# Minibinder substitutions against a regulator of nucleoside diphosphate kinase

A helical tryptophan, flanked by acidic side chains, marks the centre of the binding site on this target, the regulator of nucleoside diphosphate kinase from Planctomycetia. All structures and binding changes described here are computed, and none is confirmed by measurement.

Target sequence: MNPTLVFTETDRRRLGGLLLSHEARTQAPWGRLDELLWQLESSEVTDSESVPDDVVTMHSMVRLVSESSGATMTRSVVYPEDVDLFDNAASVLDPLGSSLIGCEVGDTVDCRQGDGVDRWRIVDIFYQPEREGHLHR

Starting minibinder: SDREIRRRARRFRKAFFADLGDLENAAQRILAEGGEAAEVDEIREAFERLARRWKRRFLRLGLTAYLGAFDSIVRRFLAYIEEIKEQVIEAARQ

Predicted structure:
Amino acid sequence: MNPTLVFTETDRRRLGGLLLSHEARTQAPWGRLDELLWQLESSEVTDSESVPDDVVTMHSMVRLVSESSGATMTRSVVYPEDVDLFDNAASVLDPLGSSLIGCEVGDTVDCRQGDGVDRWRIVDIFYQPEREGHLHR
Amino acid sequence: SDREIRRRARRFRKAFFADLGDLENAAQRILAEGGEAAEVDEIREAFERLARRWKRRFLRLGLTAYLGAFDSIVRRFLAYIEEIKEQVIEAARQ
């Protein structure tokens, strides 16, 4: 069995609770919430120390490069209640944040830019709590 | 490799949820625009055809480890569609 993603026990529990909440249903369409639930249901649960260094976890800060223009951006994937704590937050309930969680360096995600959708590659994870030992967030 | 399997599963998941999202949007539009329960029934039927098609592809690609999760999504989306239908009926009674 090779699940799609690896989650820490803490993130699986906290994200699971969020996805089933009334608040989440007011912030995201059903399909986005259920896609995240599928990722949790099909994921492996592991210790924080066993999470690969190149996987996007909650509160990870990632660098993205547009495949069409070469433009760059940085985003932190956060819970909705933490959006105001980060300058470049992408809520896990938003299209970009939900696409980023669980991805590996080298993966691509789609992001709306102007009139179209552009493909962005994850080129680095500047900060990952599990890699840094910062497990109280 | 394990990475290739995970990337294939992610692509499959994204494509499935894109198709499901189109049906979700259609159902929400029926509710918002004051449509009828029969229109929601058409969405449910379209989803049932979609789910059968994707399940066969799932099996052909050897992604059987994900079959339980797929069946759970199908059940939850059908329940969601029924909820929308109930709301359409309630809106018509006012």
């Amino acid at each position: 069995m090779n699940p799609t993603l690896v989650f820490t026990e803490t993130d699986r529990r906290r994200l699971g609770g969020l996805l089933l909440s009334h608040e989440a249903r007011t912030q995201a369409p059903w399909g986005r919430l259920d896609e995240l639930l599928w990722q949790l249901e099909s994921s492996e649960v592991t210790d924080s120390e066993s999470v690969p260094d190149d996987v996007v976890t909650m509160h990870s800060m990632v660098r993205l490069v547009s495949e069409s223009s070469g433009a760059t951006m940085t985003r932190s994937v956060v819970y909705p209640e933490d959006v105001d704590l980060f300058d470049n937050a992408a809520s896990v309930l938003d299209p970009l944040g939900s696409s980023l969680i669980g991805c590996e360096v080298g993966d691509t995600v789609d992001c709306r830019q102007g009139d179209g959708v552009d493909r962005w590659r994850i080129v680095d994870i500047f900060y990952q709590p599990e890699r840094e030992g910062h497990l109280h967030r | 490799s394990d990475r290739e399997i995970r990337r294939r599963a992610r692509r499959f998941r994204k494509a499935f949820f894109a198709d499901l999202g189109d049906l979700e949007n259609a159902a929400q539009r029926i509710l918002a625009e004051g449509g009828e329960a029969a229109e929601v029934d058409e969405i449910r039927e379209a989803f049932e055809r979609l789910a059968r098609r994707w399940k066969r592809r799932f099996l052909r690609l050897g992604l059987t480890a994900y079959l339980g999760a797929f069946d759970s999504i199908v059940r939850r989306f059908l329940a969601y569609i029924e909820e929308i239908k109930e709301q359409v009926i309630e809106a018509a009674r006012q």

That tryptophan is target Trp38. The 94-residue binder meets it mainly with helices 1 and 3, which also reach target Trp30, Asp34, Glu35 and Glu41. Arginines early in helix 1 pair with a second acidic patch around target Glu104 and Asp107. Each mutant is made from, and compared with, the current lead, initially the starting design. All substitutions are in the binder.

## Ile5Met, Arg13Asp and Arg76Ile

Binding-wise, this mutant is predicted to be severely impaired, and it has no reliable pose. In the lead, binder Arg13 (helix 1) pairs with target Glu35, and binder Arg76 (helix 3) with target Asp34 and Glu41, while binder Ile5 only grazes the target. Removing positive charges and adding a carboxylate probably suits this acidic surface poorly, though no substitution is isolated.

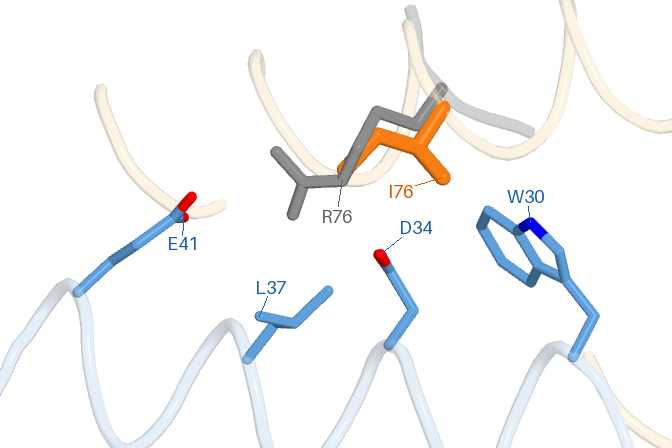
Arg76Ile overlaid on the earlier pose, with the old side chain gray, the new one orange, and target Trp30, Asp34, Leu37 and Glu41 blue. These views use one predicted model apiece and draw its polar contacts as dashes; some don't hold up in repeat predictions, and the text doesn't count them.

## Tyr80Thr

Predicted affinity class for Tyr80Thr: essentially unaltered. Threonine in helix 3 still rests against target Trp30, so the ring seems dispensable. Binder Leu20 loses that tryptophan, while binder Gln28 gains hydrogen bonds to the target backbone. The lead keeps tyrosine.

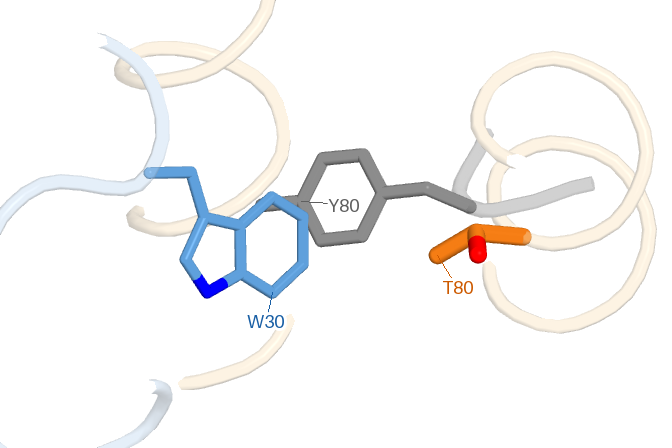
Tyr80Thr beside target Trp30, with the old binder overlaid on the new pose.

## Phe17Tyr

If Phe17Tyr is introduced, the predicted verdict for binding is improvement. The helix 1 ring still lies against target Gly31, Asp34, Glu35 and Trp38, and now also hydrogen-bonds to that aspartate. Adding a polar bond while preserving the ring's packing likely explains the gain. This mutant becomes the current lead.

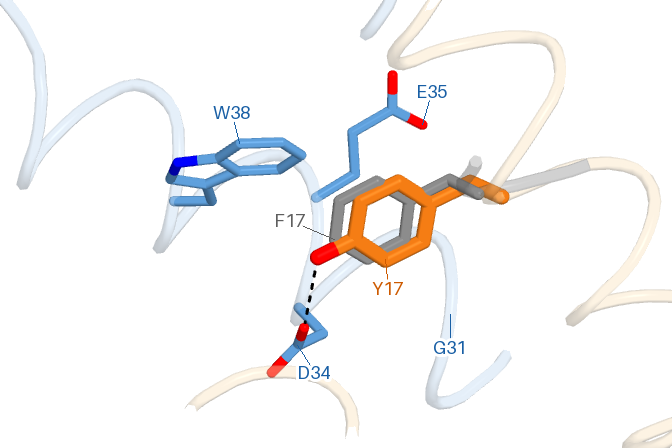
Phe17Tyr among target Gly31, Asp34, Glu35 and Trp38.

## Arg13Lys, Ile73Met and Glu83Phe

Binding-wise, this mutant is expected to be greatly impaired, with no dependable placement on the target. In the lead, binder Arg13 and Ile73 both touch target Trp38, and binder Glu83 has no lasting contact. Lysine keeps the charge but lacks arginine's flat guanidinium group. That could matter, but so could either helix 3 substitution.

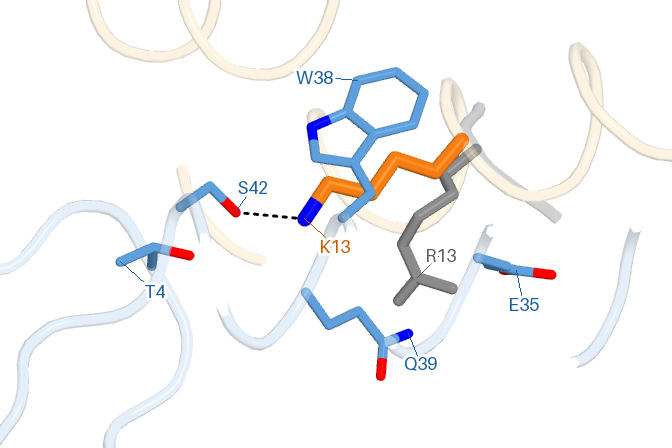
Arg13Lys with target Glu35, Trp38 and Gln39.

## Ile5Leu, Glu24Gln and Tyr80Trp

Predicted affinity class for this combination: heavily compromised. No trustworthy pose emerges. In the lead, binder Glu24 (helix 1) hydrogen-bonds to the backbone of target Trp30 and Gly31 at the start of a helix, a natural place for a negative charge. Neutralizing it may be costly, or the larger ring at binder position 80 may crowd target Trp30.

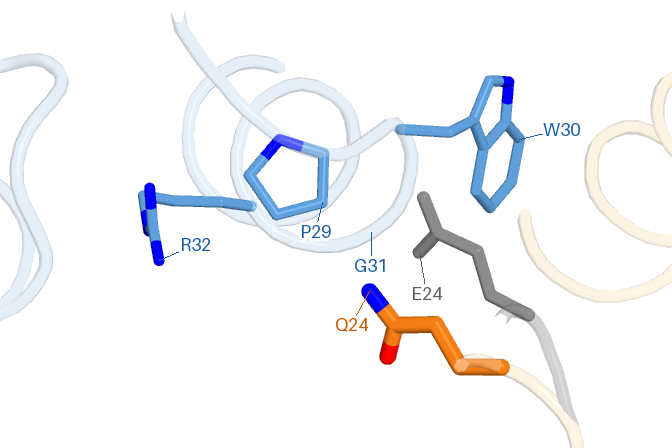
Glu24Gln overlaid on the earlier pose, near target Pro29, Trp30, Gly31 and Arg32.

## Gly21Ala

With Gly21Ala introduced, the computed verdict for binding is little or no change. Neither residue at this helix 1 position engages the target steadily, and binder Leu20 slips off target Trp30 at no evident cost. The lead stays as it is.

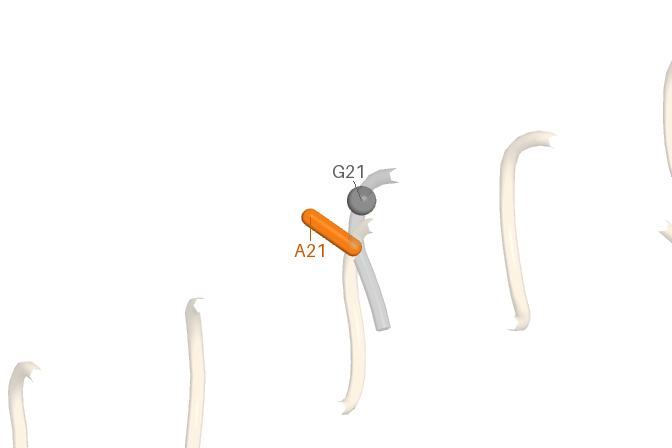
Gly21Ala, with no target residue near enough to draw.

## Ala69Gly, Arg76Leu and Glu83Phe

Binding-wise, this helix 3 mutant is modelled as strongly impaired and cannot be placed reliably. Glycine removes the methyl group that meets target Trp38, and leucine cannot reproduce arginine's salt bridge to target Asp34. Either loss is a plausible cause, and the new phenylalanine may contribute.

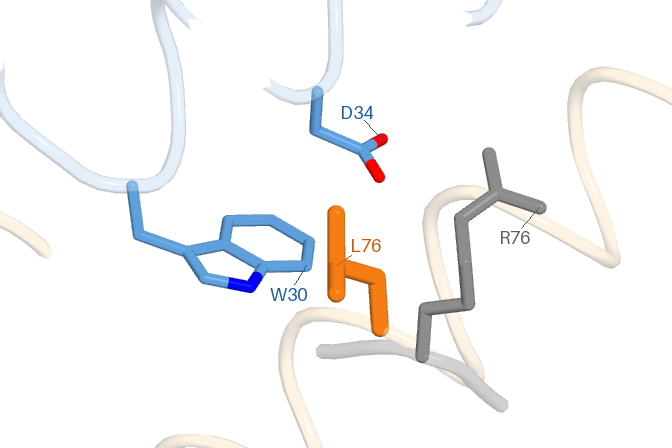
Arg76Leu overlaid on the earlier pose, beside target Trp30 and Asp34.

## Arg76Tyr

Predicted affinity class for Arg76Tyr: severely compromised. This substitution alone leaves the complex without a credible pose. Arginine lies along target Trp30 while pairing with target Asp34, whereas tyrosine has no charge to offer. A need for that salt bridge would also fit the isoleucine and leucine mutants at this position.

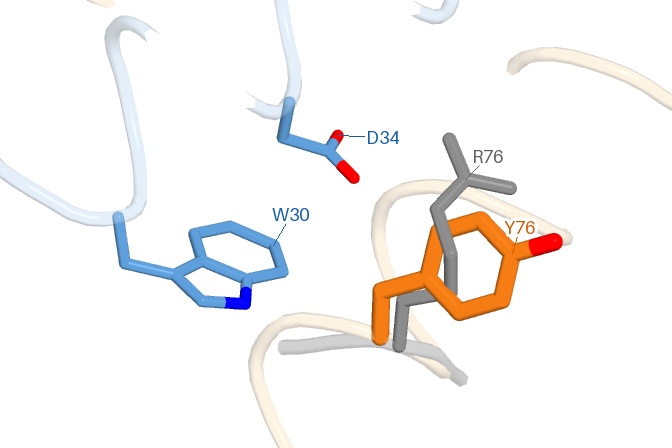
Arg76Tyr overlaid on the earlier pose, beside target Trp30 and Asp34.

## Gly21Ala, Arg44Lys and Phe58Leu

If these substitutions are introduced, the expected verdict for binding is improvement. Binder positions 21 (helix 1), 44 and 58 (helix 2) make no steady target contact in either the lead or the mutant. Binder Phe12 newly reaches target Trp38, perhaps through internal repacking, but the contacts do not show which substitution helps. All three enter the current lead.

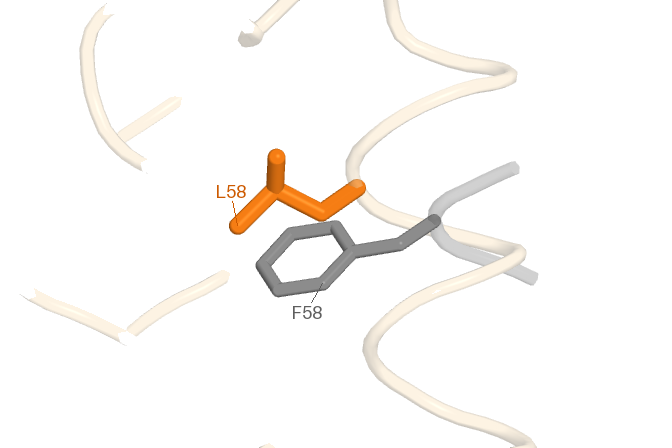
Phe58Leu, with no target residue near enough to draw.

## Tyr17Asp

Binding-wise, the Tyr17Asp mutant is predicted to be drastically impaired, with no settled pose. It gives up the ring that touches target Trp38 and the hydroxyl suited to target Asp34. It also puts a negative charge where target Asp34 and Glu35 would probably repel it.

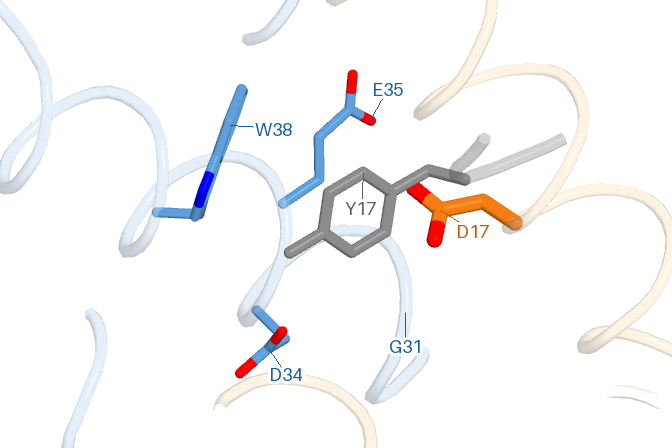
Tyr17Asp with target Gly31, Asp34, Glu35 and Trp38.

## Ile5Leu

Computed affinity class for Ile5Leu: about unaltered. Neither isomer holds a target contact from this spot in helix 1, and the substitution is not kept. Its neutrality suggests that the earlier loss in its company comes from Glu24Gln, Tyr80Trp or both.

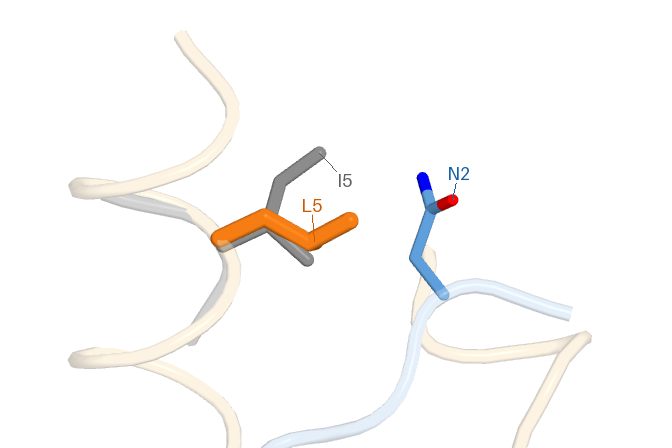
Ile5Leu near target Asn2.

## Lys14Arg, Tyr17Phe and Ala65Asp

If this set is introduced, the predicted verdict for binding is impairment. Binder Arg14 bonds to the backbone of target Ser99 and Thr108, where lysine only brushes the surface, but binder Arg10 loses its own bond to that threonine. Binder Asp65 finds no steady partner. Binder Phe17 keeps its packing but lacks the hydrogen bonds to target Asp34, a likely cause given the Phe17Tyr result.

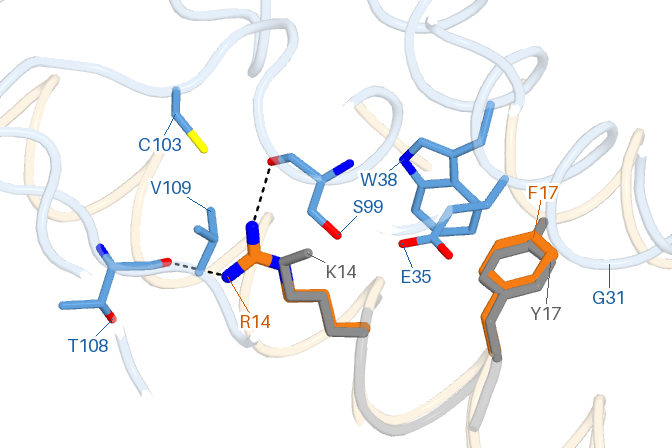
Tyr17Phe and Lys14Arg with target Gly31, Glu35, Trp38, Ser99 and Thr108.

## Ile73Thr

Binding-wise, the Ile73Thr mutant is predicted to be improved. Threonine keeps this helix 3 position against target Trp38 and adds a hydrogen bond to target Asp34. Binder Phe16 and Phe70 also close in on that tryptophan, and binder Arg76 shifts its packing from target Trp30 to Asp34. Both the hydroxyl and the smaller size may help. This mutant becomes the current lead.

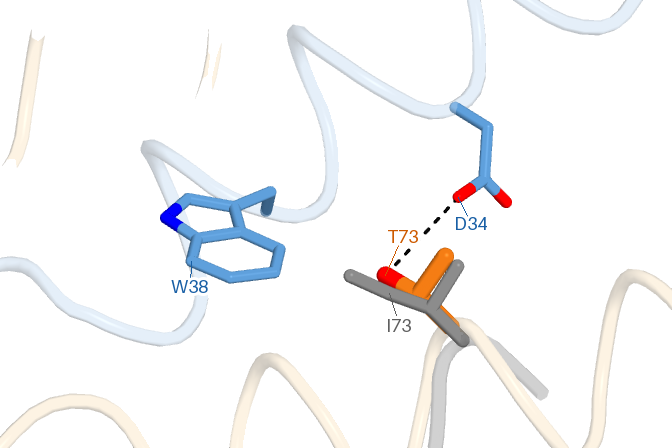
Ile73Thr beside target Asp34 and Trp38.

## Asp2Asn, Arg13Trp and Phe77Leu

Expected affinity class for this mutant: greatly compromised. Its pose is unresolved. In the lead, binder Asp2 touches target Asn2, and binder Phe77 touches target Trp30. Trading the salt bridge from binder Arg13 to target Glu35 for a bulky neutral ring is a reasonable suspect, although the effects are not separated.

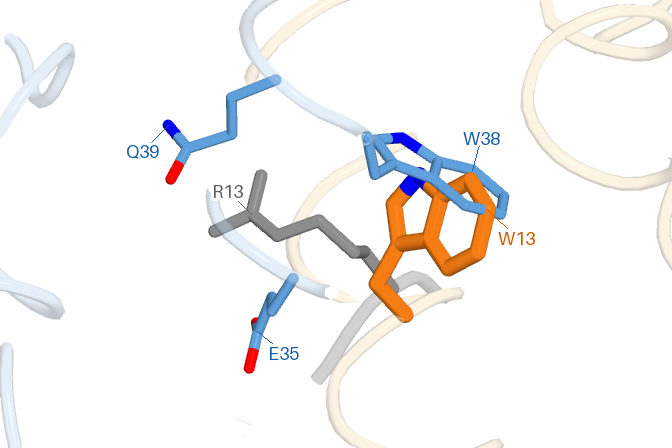
Arg13Trp overlaid on the earlier pose, near target Glu35, Trp38 and Gln39.

## Arg6Lys, Arg10Leu and Ala69Pro

With these substitutions, the modelled verdict for binding is impairment. Binder position 6 loses its salt bridge to target Glu104, position 10 lets go of target Cys103 and Thr108, and binder Arg7 parts from target Asp107. Binder Pro69 touches target Glu41 and Ser42 as well as Trp38, but proline may strain helix 3. The loosened hold on the second acidic patch probably contributes.

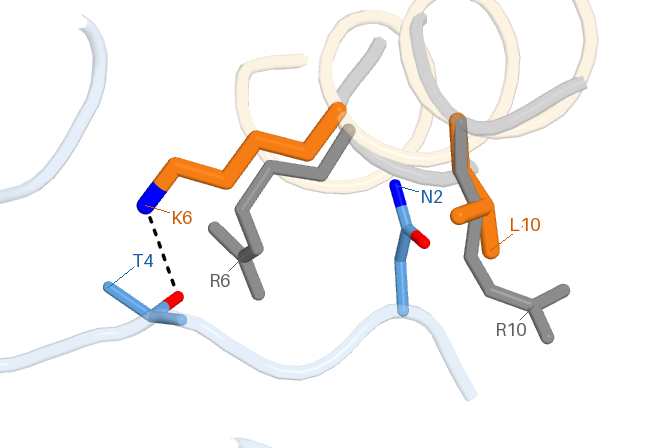
Arg6Lys and Arg10Leu near target Asn2 and Thr4, with the old binder overlaid on the new pose.

## Arg7Glu, Leu20Phe and Phe77Tyr

Binding-wise, this mutant is computed to be severely impaired. Both new rings lie against target Trp30, but the charge reversal in helix 1 removes the salt bridge to target Asp107. Binder Arg10 also loses its bond to target Thr108, and binder Lys14 its pairing with target Glu35. The reversal is the likeliest cause, though it is not tested alone.

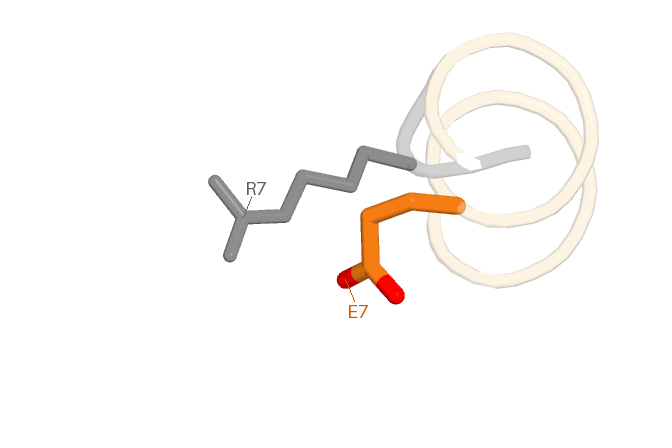
Arg7Glu, with the old binder overlaid on the new pose and no target residue near enough to draw.

## Tyr66Phe

Predicted affinity class for Tyr66Phe: effectively unaltered. The helix 3 ring stays on target Ser42 and exchanges target Thr4 for Pro3 and Trp38. This hydroxyl makes no hydrogen bond to the target in the lead, which may be why it is expendable. The substitution is not kept.

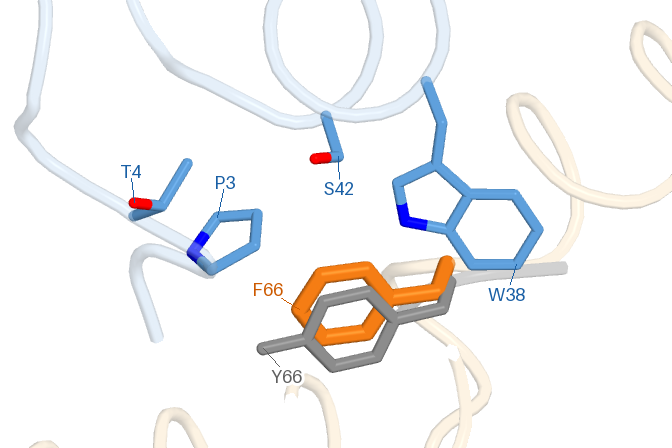
Tyr66Phe with target Pro3, Thr4, Trp38 and Ser42.

## The final design and what the target wants

The best design carries Phe17Tyr, Gly21Ala, Arg44Lys, Phe58Leu and Ile73Thr. It is predicted to bind far better than the start, with a confidently modelled interface.

Final sequence: SDREIRRRARRFRKAFYADLADLENAAQRILAEGGEAAEVDEIKEAFERLARRWKRRLLRLGLTAYLGAFDSTVRRFLAYIEEIKEQVIEAARQ

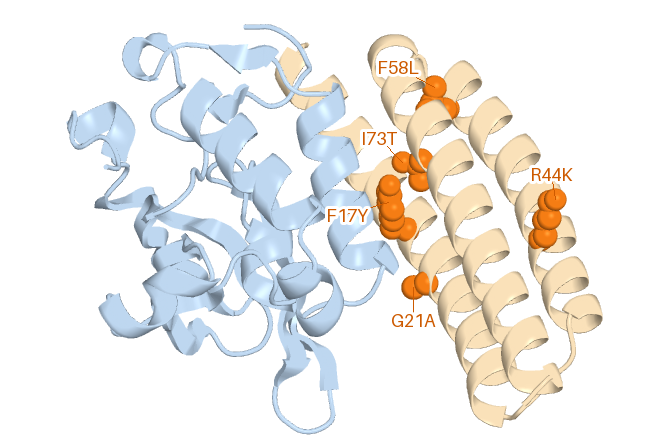
The whole final complex, with the target pale blue, the binder pale orange and the side chains that differ from the start as orange spheres.

The predictions favor a binder that surrounds target Trp38 while offering hydrogen bonds to target Asp34. Binder Tyr17 and Thr73 do both, with nonpolar packing from binder Phe12, Phe16, Ala69 and Phe70. Positive side chains should face the target's acids. Binder Arg76 has the most direct support, while the case for binder Arg13, Arg6, Arg7 and Arg10 rests on combined substitutions, as does the case for Glu24 near the start of the target helix.

Binder positions 5, 66 and 80 tolerate leucine, phenylalanine and threonine, respectively. The predictions disfavor acidic residues facing either acidic patch and neutral replacements for the interface arginines, and added packing at the edge of the site does not appear to make up for lost salt bridges.